Ribonuclease VapC is a bacterial RNA-cleaving protein, and the target sequence used here may represent one domain of it. The binder was a nanobody, numbered sequentially along its chain rather than by an antibody scheme.

Target sequence: MPPGKLLPDTCAWIDFLRGRQTPLAVVLEQSLLSSEVMTCGVVLLELLQGIKSPREEELVQNALQALPHLEMSRDLWIKTGKLSSRLRSKGHILPLSDIIIAVLALEHNCAVLTVDRHFEVVPGLKAIKGSL

Starting nanobody: DVQLQESGGGLVQAGGSLRLSCAASGSMNFVLLNGWWRQAPGKEREFVARIKVLGTAALADSVKGRFTISIDSAENTLALQMNRLKPEDTAVYYCFAKQPSLYWGQGTQVTVSS

Computed backbone of the complex, before any changes:
């Protein structure tokens, strides 16, 4: 069974929503039935900006609005900046979106469902690729 | 409070058809992840079919080509069309919906006689 709280990244949601038979989509579907699945602003932003059909946009927005939502705070923005700076000093340059997701997952004790290797360099972060 | 209620079950001869419907009370919609499981006498519950928010469906191998799952957004109902029914399809059929919690219906009996 997947662990307690899961924060799927944008690619996991795309695979799930488009009906792709990938490990990410399988784990996300199982987690929706057995675990707490979280959303956050960056993931919603990236999903919605990538949808071309207004009908699909409305369907996806309504479906995801009902799920628990993780919010940034001023403190979390500061933590995000400090983490980014520390990673850069060690030669790890990550997109801002990944750092935000990572800080939210750390703060809320979530595993990140992703195939993105950027998350591997974030200290203390649990990342799941769809193989258990 | 959300409640799911199945309808359309009953007794049918082998080779026949039934259409199950699942209606939601209150404000719940069949959106994120919805479907049907069944339980035959003396057996564990088993997956039958599910449909996602953008319409992608999956069915158990045992019912592919015979059953179809759909959502009627206008009526806010989840449907399972069952064709070419076999005695082994005899079971109590339960609908479910995830939005945001996981809700289950009370079940409806389908009996397929030889």

The site was mostly helical. Its hydrophobic residues included Phe16, Leu17, Leu32, Leu33, Leu59, Val60 and Ala63, accompanied by the charged Arg18, Glu29, Glu56 and Glu58. Every structure and binding effect described here was computed, not measured. Each variant was compared with the parent sequence, meaning the best design up to that point.

## Positions 96 and 98

Following replacement of binder Phe96 with Tyr and Lys98 with Ile, both in CDR3, predicted binding was essentially unchanged. Tyr96 lay against target Leu33, as Phe had. Ile98 gave up the lysine's hydrogen bond to the backbone of target Leu32 but touched both target Leu32 and Leu33. Added hydrophobic contact may have offset the lost bond. The parent sequence was retained.

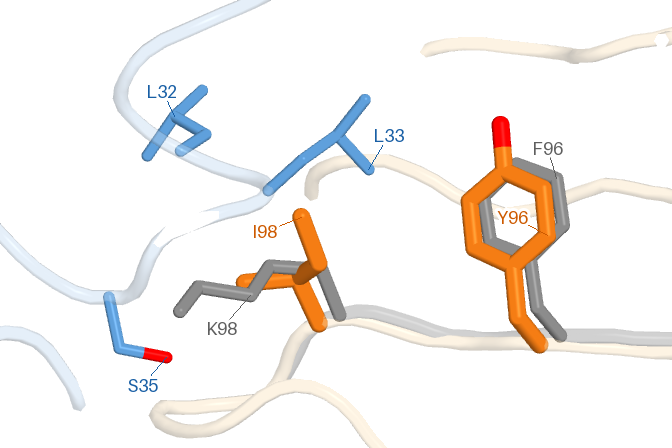
Phe96 to Tyr and Lys98 to Ile near target Leu32, Leu33 and Ser35, with old side chains gray, new ones orange and target residues blue. Throughout, dashed lines are the polar contacts of just the one model drawn; the text goes by what most predictions agree on, which may be fewer bonds.

## Position 54

According to the structural model, changing binder Leu54 to Glu in CDR2 greatly decreased binding. The leucine had rested against target Leu17, Glu56, Leu59 and Val60, whereas the variant could not be placed reliably on the target. A carboxylate was probably ill suited to a largely nonpolar patch that already held a negative charge. The replacement was discarded.

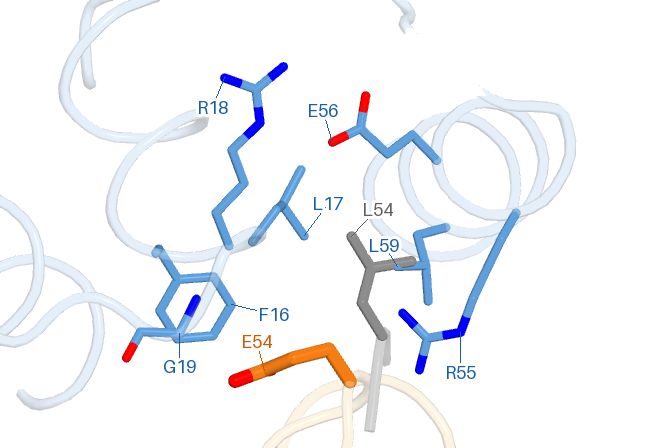
Leu54 to Glu, with target Leu17, Arg18, Glu56 and Leu59.

## Positions 54 and 98

In comparison to the parent sequence, the binder carrying Leu54 to Asn and Lys98 to Glu showed a large loss of predicted affinity. Again, no dependable bound structure emerged. The pair removed both the leucine's hydrophobic surface and the lysine that bonded to the backbone of target Leu32, so their shares of the loss could not be separated. Neither was kept.

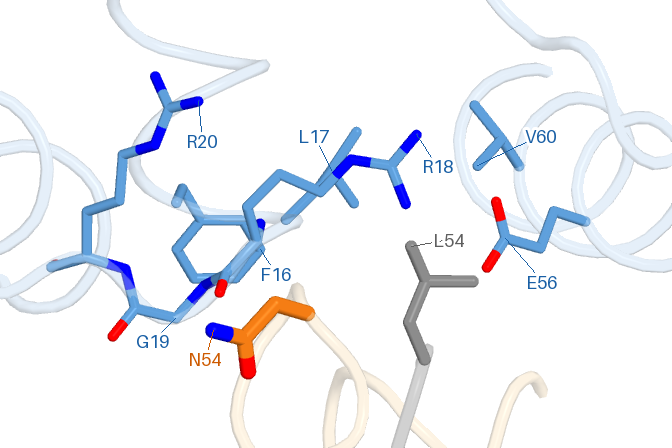
Leu54 to Asn, overlaid on the parent's pose, with target Leu17, Arg18, Glu56 and Val60.

## Positions 32, 52 and 58

When Leu32 to Ile in CDR1 was introduced into the binder with Lys52 to Thr and Ala58 to Arg in CDR2, predicted affinity rose. Ile32 preserved the leucine's contacts with target Phe16, Leu32, Ala63 and Leu67. Thr52 still touched target Phe16 but lacked the lysine's hydrogen bond to that residue's backbone and its salt bridge to target Glu29. Arg58 formed its own bridge to Glu29, from a position where alanine had made no steady contact.

Binder Phe30 also came against target Glu58, Leu59 and Asn62. Moving the positive charge from position 52 to 58 may have allowed a better fit, although no single replacement could be credited. All three entered the parent sequence.

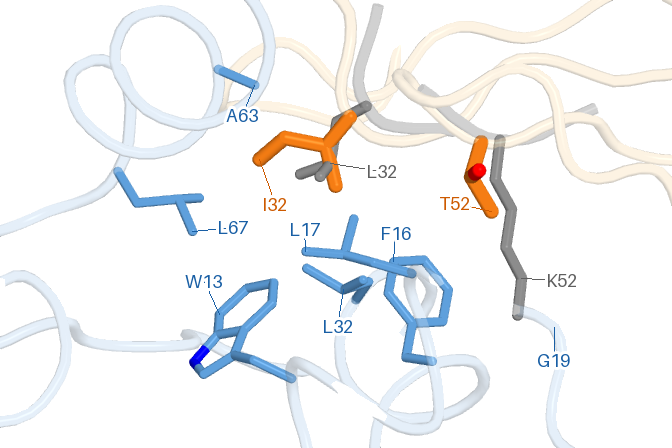
Leu32 to Ile and Lys52 to Thr, with target Phe16, Leu17, Leu32, Ala63 and Leu67.

## Positions 33 and 53

The binder replacements Leu33 to Trp and Val53 to Phe were flagged for a large predicted loss of affinity. Both rings touched more of the target: Trp33 added Glu29 and Leu32, and Phe53 added Leu17 and Val60. However, binder Phe30 lost target Glu58 and Leu59, and binder Ile32 lost target Phe16. The extra bulk apparently displaced neighboring contacts, and the variant was set aside.

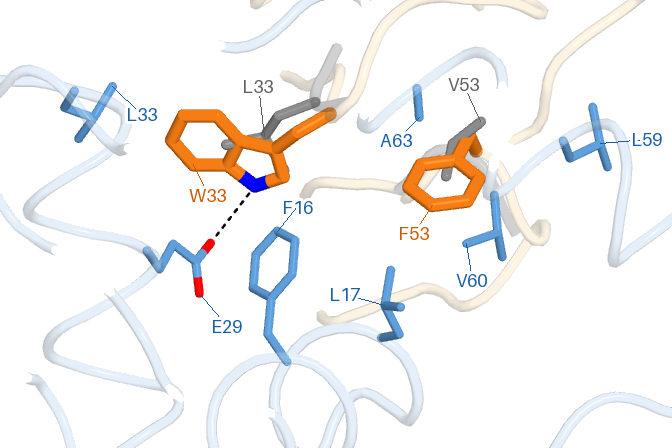
Leu33 to Trp and Val53 to Phe, with target Phe16, Leu17, Glu29, Leu33 and Val60.

## Position 53

Following the change of binder Val53 to Pro, the modelled complex showed impaired binding. Valine had touched target Leu59 and Ala63; proline kept Ala63 but exchanged Leu59 for Phe16 and Leu17. Binder Phe30 lost target Glu58 and Leu59, and binder Thr56 lost its hydrogen bond to the backbone of target Leu17. Proline restricts backbone geometry and may have reshaped CDR2. Valine was retained.

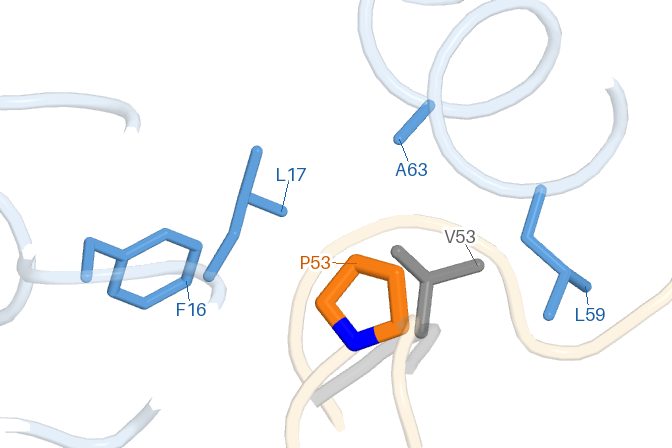
Val53 to Pro, with target Phe16, Leu17, Leu59 and Ala63.

## Positions 29 and 56

According to the model, changing binder Asn29 to Thr and Thr56 to Ala increased binding. Position 29, in CDR1, only grazed target Arg55 and Leu59 in either form. Thr56 had touched target Arg18 and Gly19 and bonded to the backbone of Leu17. Ala56 touched only Arg18, and binder Thr52 now made the hydrogen bond to Leu17.

A smaller residue at 56 may have let CDR2 settle differently, but binder Ile32 also shifted toward target Trp13, and neither replacement was tested alone. Both were carried forward.

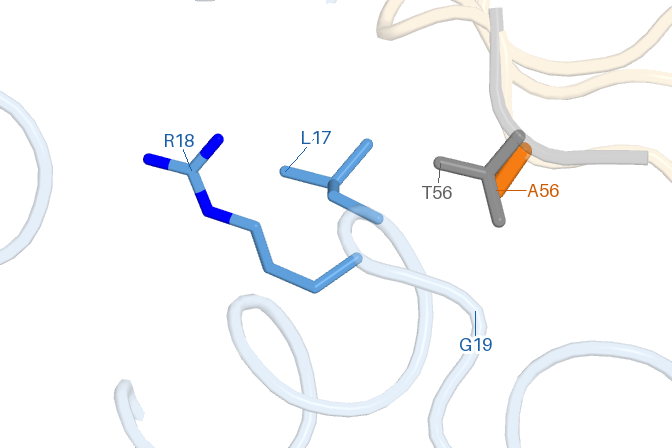
Thr56 to Ala, with target Leu17, Arg18 and Gly19.

## Position 54

Relative to the parent sequence, the binder carrying Leu54 to Tyr showed a large loss of computed affinity. Tyrosine still touched target Leu17, Glu56 and Val60 but no longer reached Arg18 or Leu59. A long, flat ring probably fitted this patch less well than the branched leucine, which was kept.

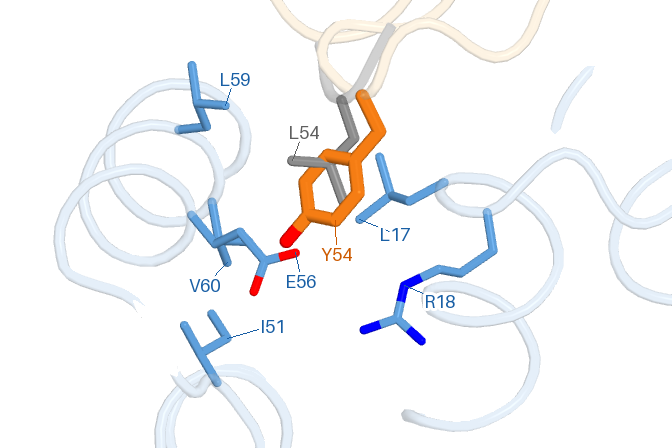
Leu54 to Tyr, with target Leu17, Arg18, Glu56, Leu59 and Val60.

## Position 54

When binder Leu54 was changed to Asn on its own, predicted affinity fell sharply. Asparagine formed hydrogen bonds to target Glu56 and the backbone of Leu17, but lost contact with Arg18, Leu59 and Val60. Binder Thr52 also lost its bond to target Leu17. Although Asn resembles Leu in size, its polar contacts evidently could not substitute for hydrophobic packing. The parent sequence stood.

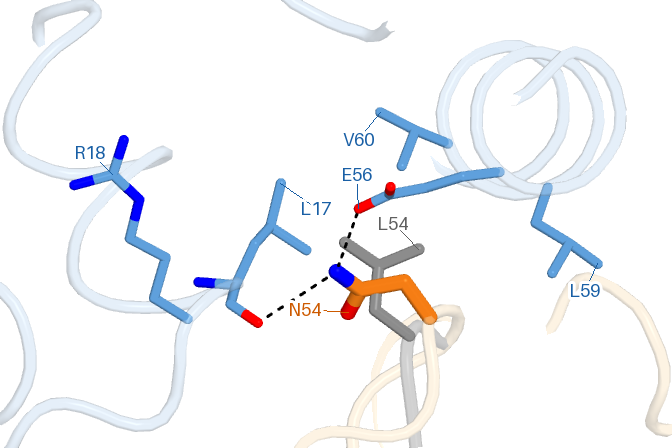
Leu54 to Asn, with target Leu17, Arg18, Glu56, Leu59 and Val60.

## Positions 32 and 58

Binder Ile32 to Leu together with Arg58 to Lys registered as a large predicted affinity loss. The leucine kept target Ala63 and exchanged Trp13 for target Leu32 and Leu67. Lys58 only brushed target Gln21, leaving no salt bridge from this position to Glu29. Lysine preserves the charge but lacks arginine's reach and broad guanidinium group. That was a plausible cause, though not an isolated one, and both replacements were dropped.

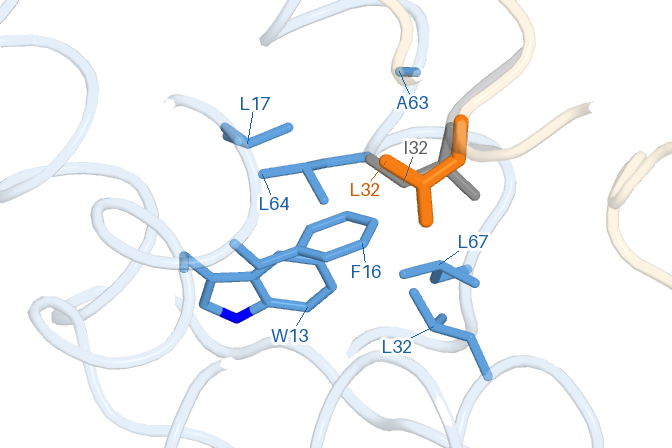
Ile32 to Leu, with target Trp13, Leu32, Ala63 and Leu67.

## Position 56

Following replacement of binder Ala56 with Asn, the complex showed weaker predicted binding. Asn56 added contact with target Gly19 and bonded to the backbone of Leu17, much as threonine once had. Binder Thr52 lost its own bond to Leu17, and binder Leu54 lost target Arg18. Positions 52 and 56 thus seemed to compete for the same stretch of backbone. Alanine stayed.

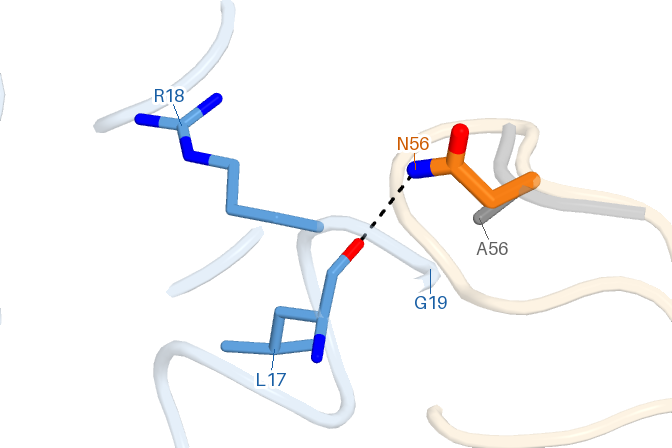
Ala56 to Asn, with target Leu17, Arg18 and Gly19.

## Positions 31, 54 and 58

In the model, the combination of binder Val31 to Glu, Leu54 to Phe and Arg58 to Gln greatly decreased binding. Position 31 remained marginal near target Ala63, and Phe54 touched the same residues as leucine. Neutral Gln58 could not form the salt bridge to target Glu29, while binder Phe30 lost target Glu58, Leu59 and Asn62. The missing charge and the bulkier ring were both possible causes. None of the three was kept.

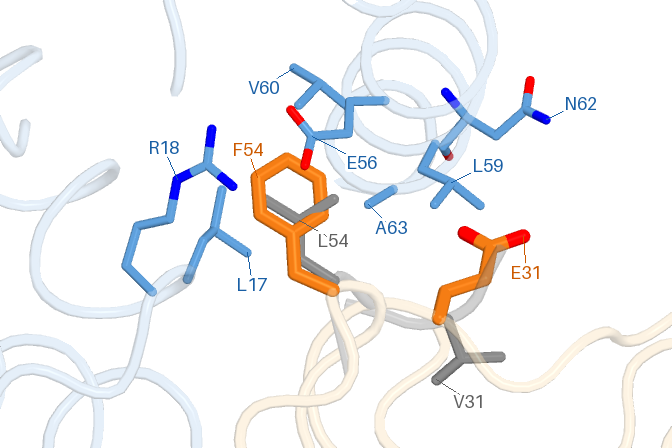
Leu54 to Phe and Val31 to Glu, with target Leu17, Leu59, Val60, Asn62 and Ala63.

## Positions 53 and 56

Compared with the parent sequence, the binder carrying Val53 to Ile and Ala56 to Phe showed a large loss of expected affinity. Ile53 kept target Leu59 but lost Ala63, and Phe56 extended from target Arg18 onto Gly19. Binder Phe30 lost target Glu58. Enlarging residues on both sides of binder Leu54 may have crowded the loop, and the variant was discarded.

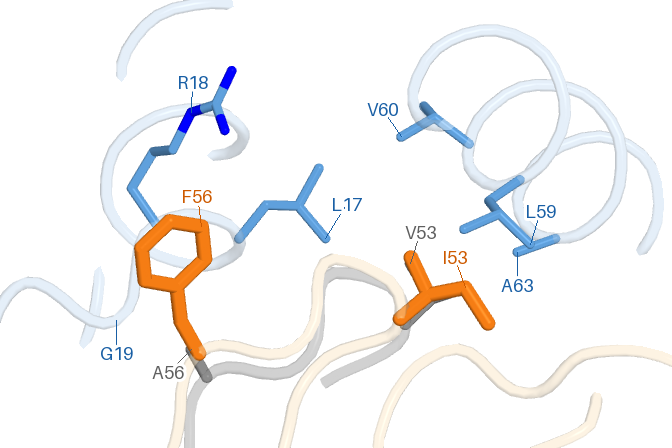
Val53 to Ile and Ala56 to Phe, with target Arg18, Gly19, Leu59 and Ala63.

## Position 96

When binder Phe96 was changed to Leu, predicted affinity rose. Both side chains touched target Leu33, so the direct contact did not explain the gain. Elsewhere, binder Ile32 left target Trp13 and regained target Phe16, Leu32 and Leu67, while binder Leu33 lost target Leu32 and Leu33. The smaller side chain may have allowed CDR1 to repack. This variant became the parent sequence.

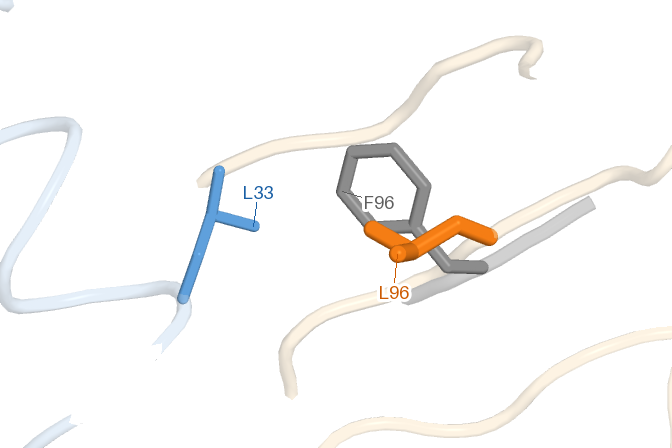
Phe96 to Leu, with target Leu33.

## Positions 32 and 50

The pairing of binder Ile32 to Leu with Arg50 to Tyr was flagged for a predicted loss of affinity. The leucine gained target Trp13 but lost target Phe16 and Leu32. Tyr50, in CDR2, touched target Phe16 and Glu29 but could not reproduce the arginine's salt bridge to Glu29. Either change may have contributed, and neither was adopted.

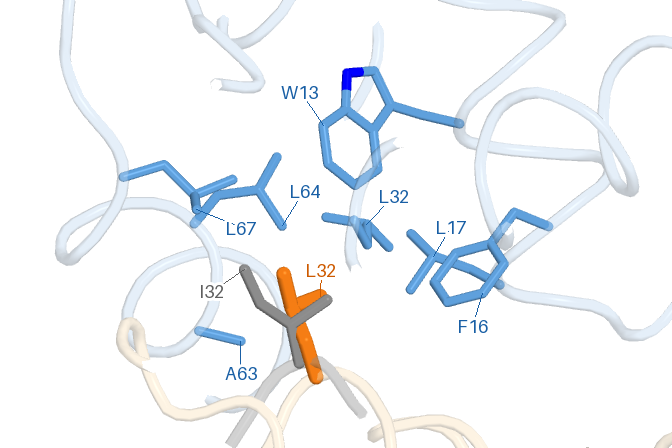
Ile32 to Leu, with target Trp13, Phe16, Leu32, Ala63 and Leu67.

## The resulting design

The best design combined Asn29 to Thr, Leu32 to Ile, Lys52 to Thr, Thr56 to Ala, Ala58 to Arg and Phe96 to Leu. It was predicted to bind far better than the starting nanobody, with a confidently modelled interface.

Final sequence: DVQLQESGGGLVQAGGSLRLSCAASGSMTFVILNGWWRQAPGKEREFVARITVLGAARLADSVKGRFTISIDSAENTLALQMNRLKPEDTAVYYCLAKQPSLYWGQGTQVTVSS

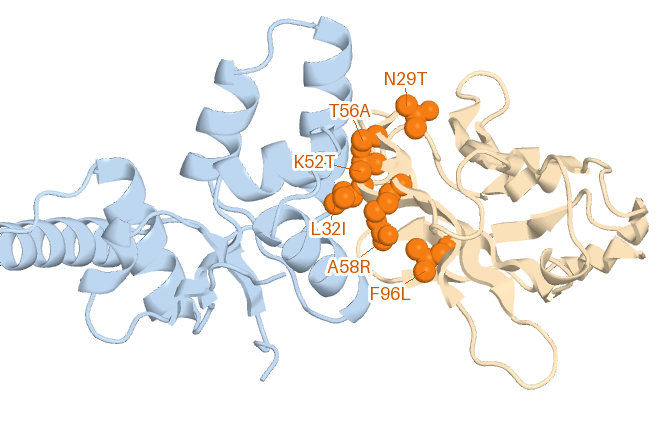
The final complex, with the target pale blue, the binder pale orange and side chains that differ from the start as orange spheres.

The predictions favored moderately sized aliphatic side chains over the target's hydrophobic surface. The clearest case was binder Leu54, against target Leu17, Leu59 and Val60, where every alternative tried belonged to a much poorer variant. Binder Val53 covered target Leu59 and Ala63, Ile32 met target Phe16, Leu32, Ala63 and Leu67, and Leu96 lay on target Leu33. Binder Phe30 extended the interface to target Glu58, Leu59 and Asn62.

Among polar contacts, the predictions favored arginines at binder positions 50 and 58 facing target Glu29, although neither was tested alone. They also favored binder Thr52 bonding to the backbone of target Leu17, with a small alanine at 56. They disfavored polar or aromatic residues at 54, proline at 53 and asparagine at 56, as well as combinations that added bulk at 33, 53 or 56 or removed either arginine.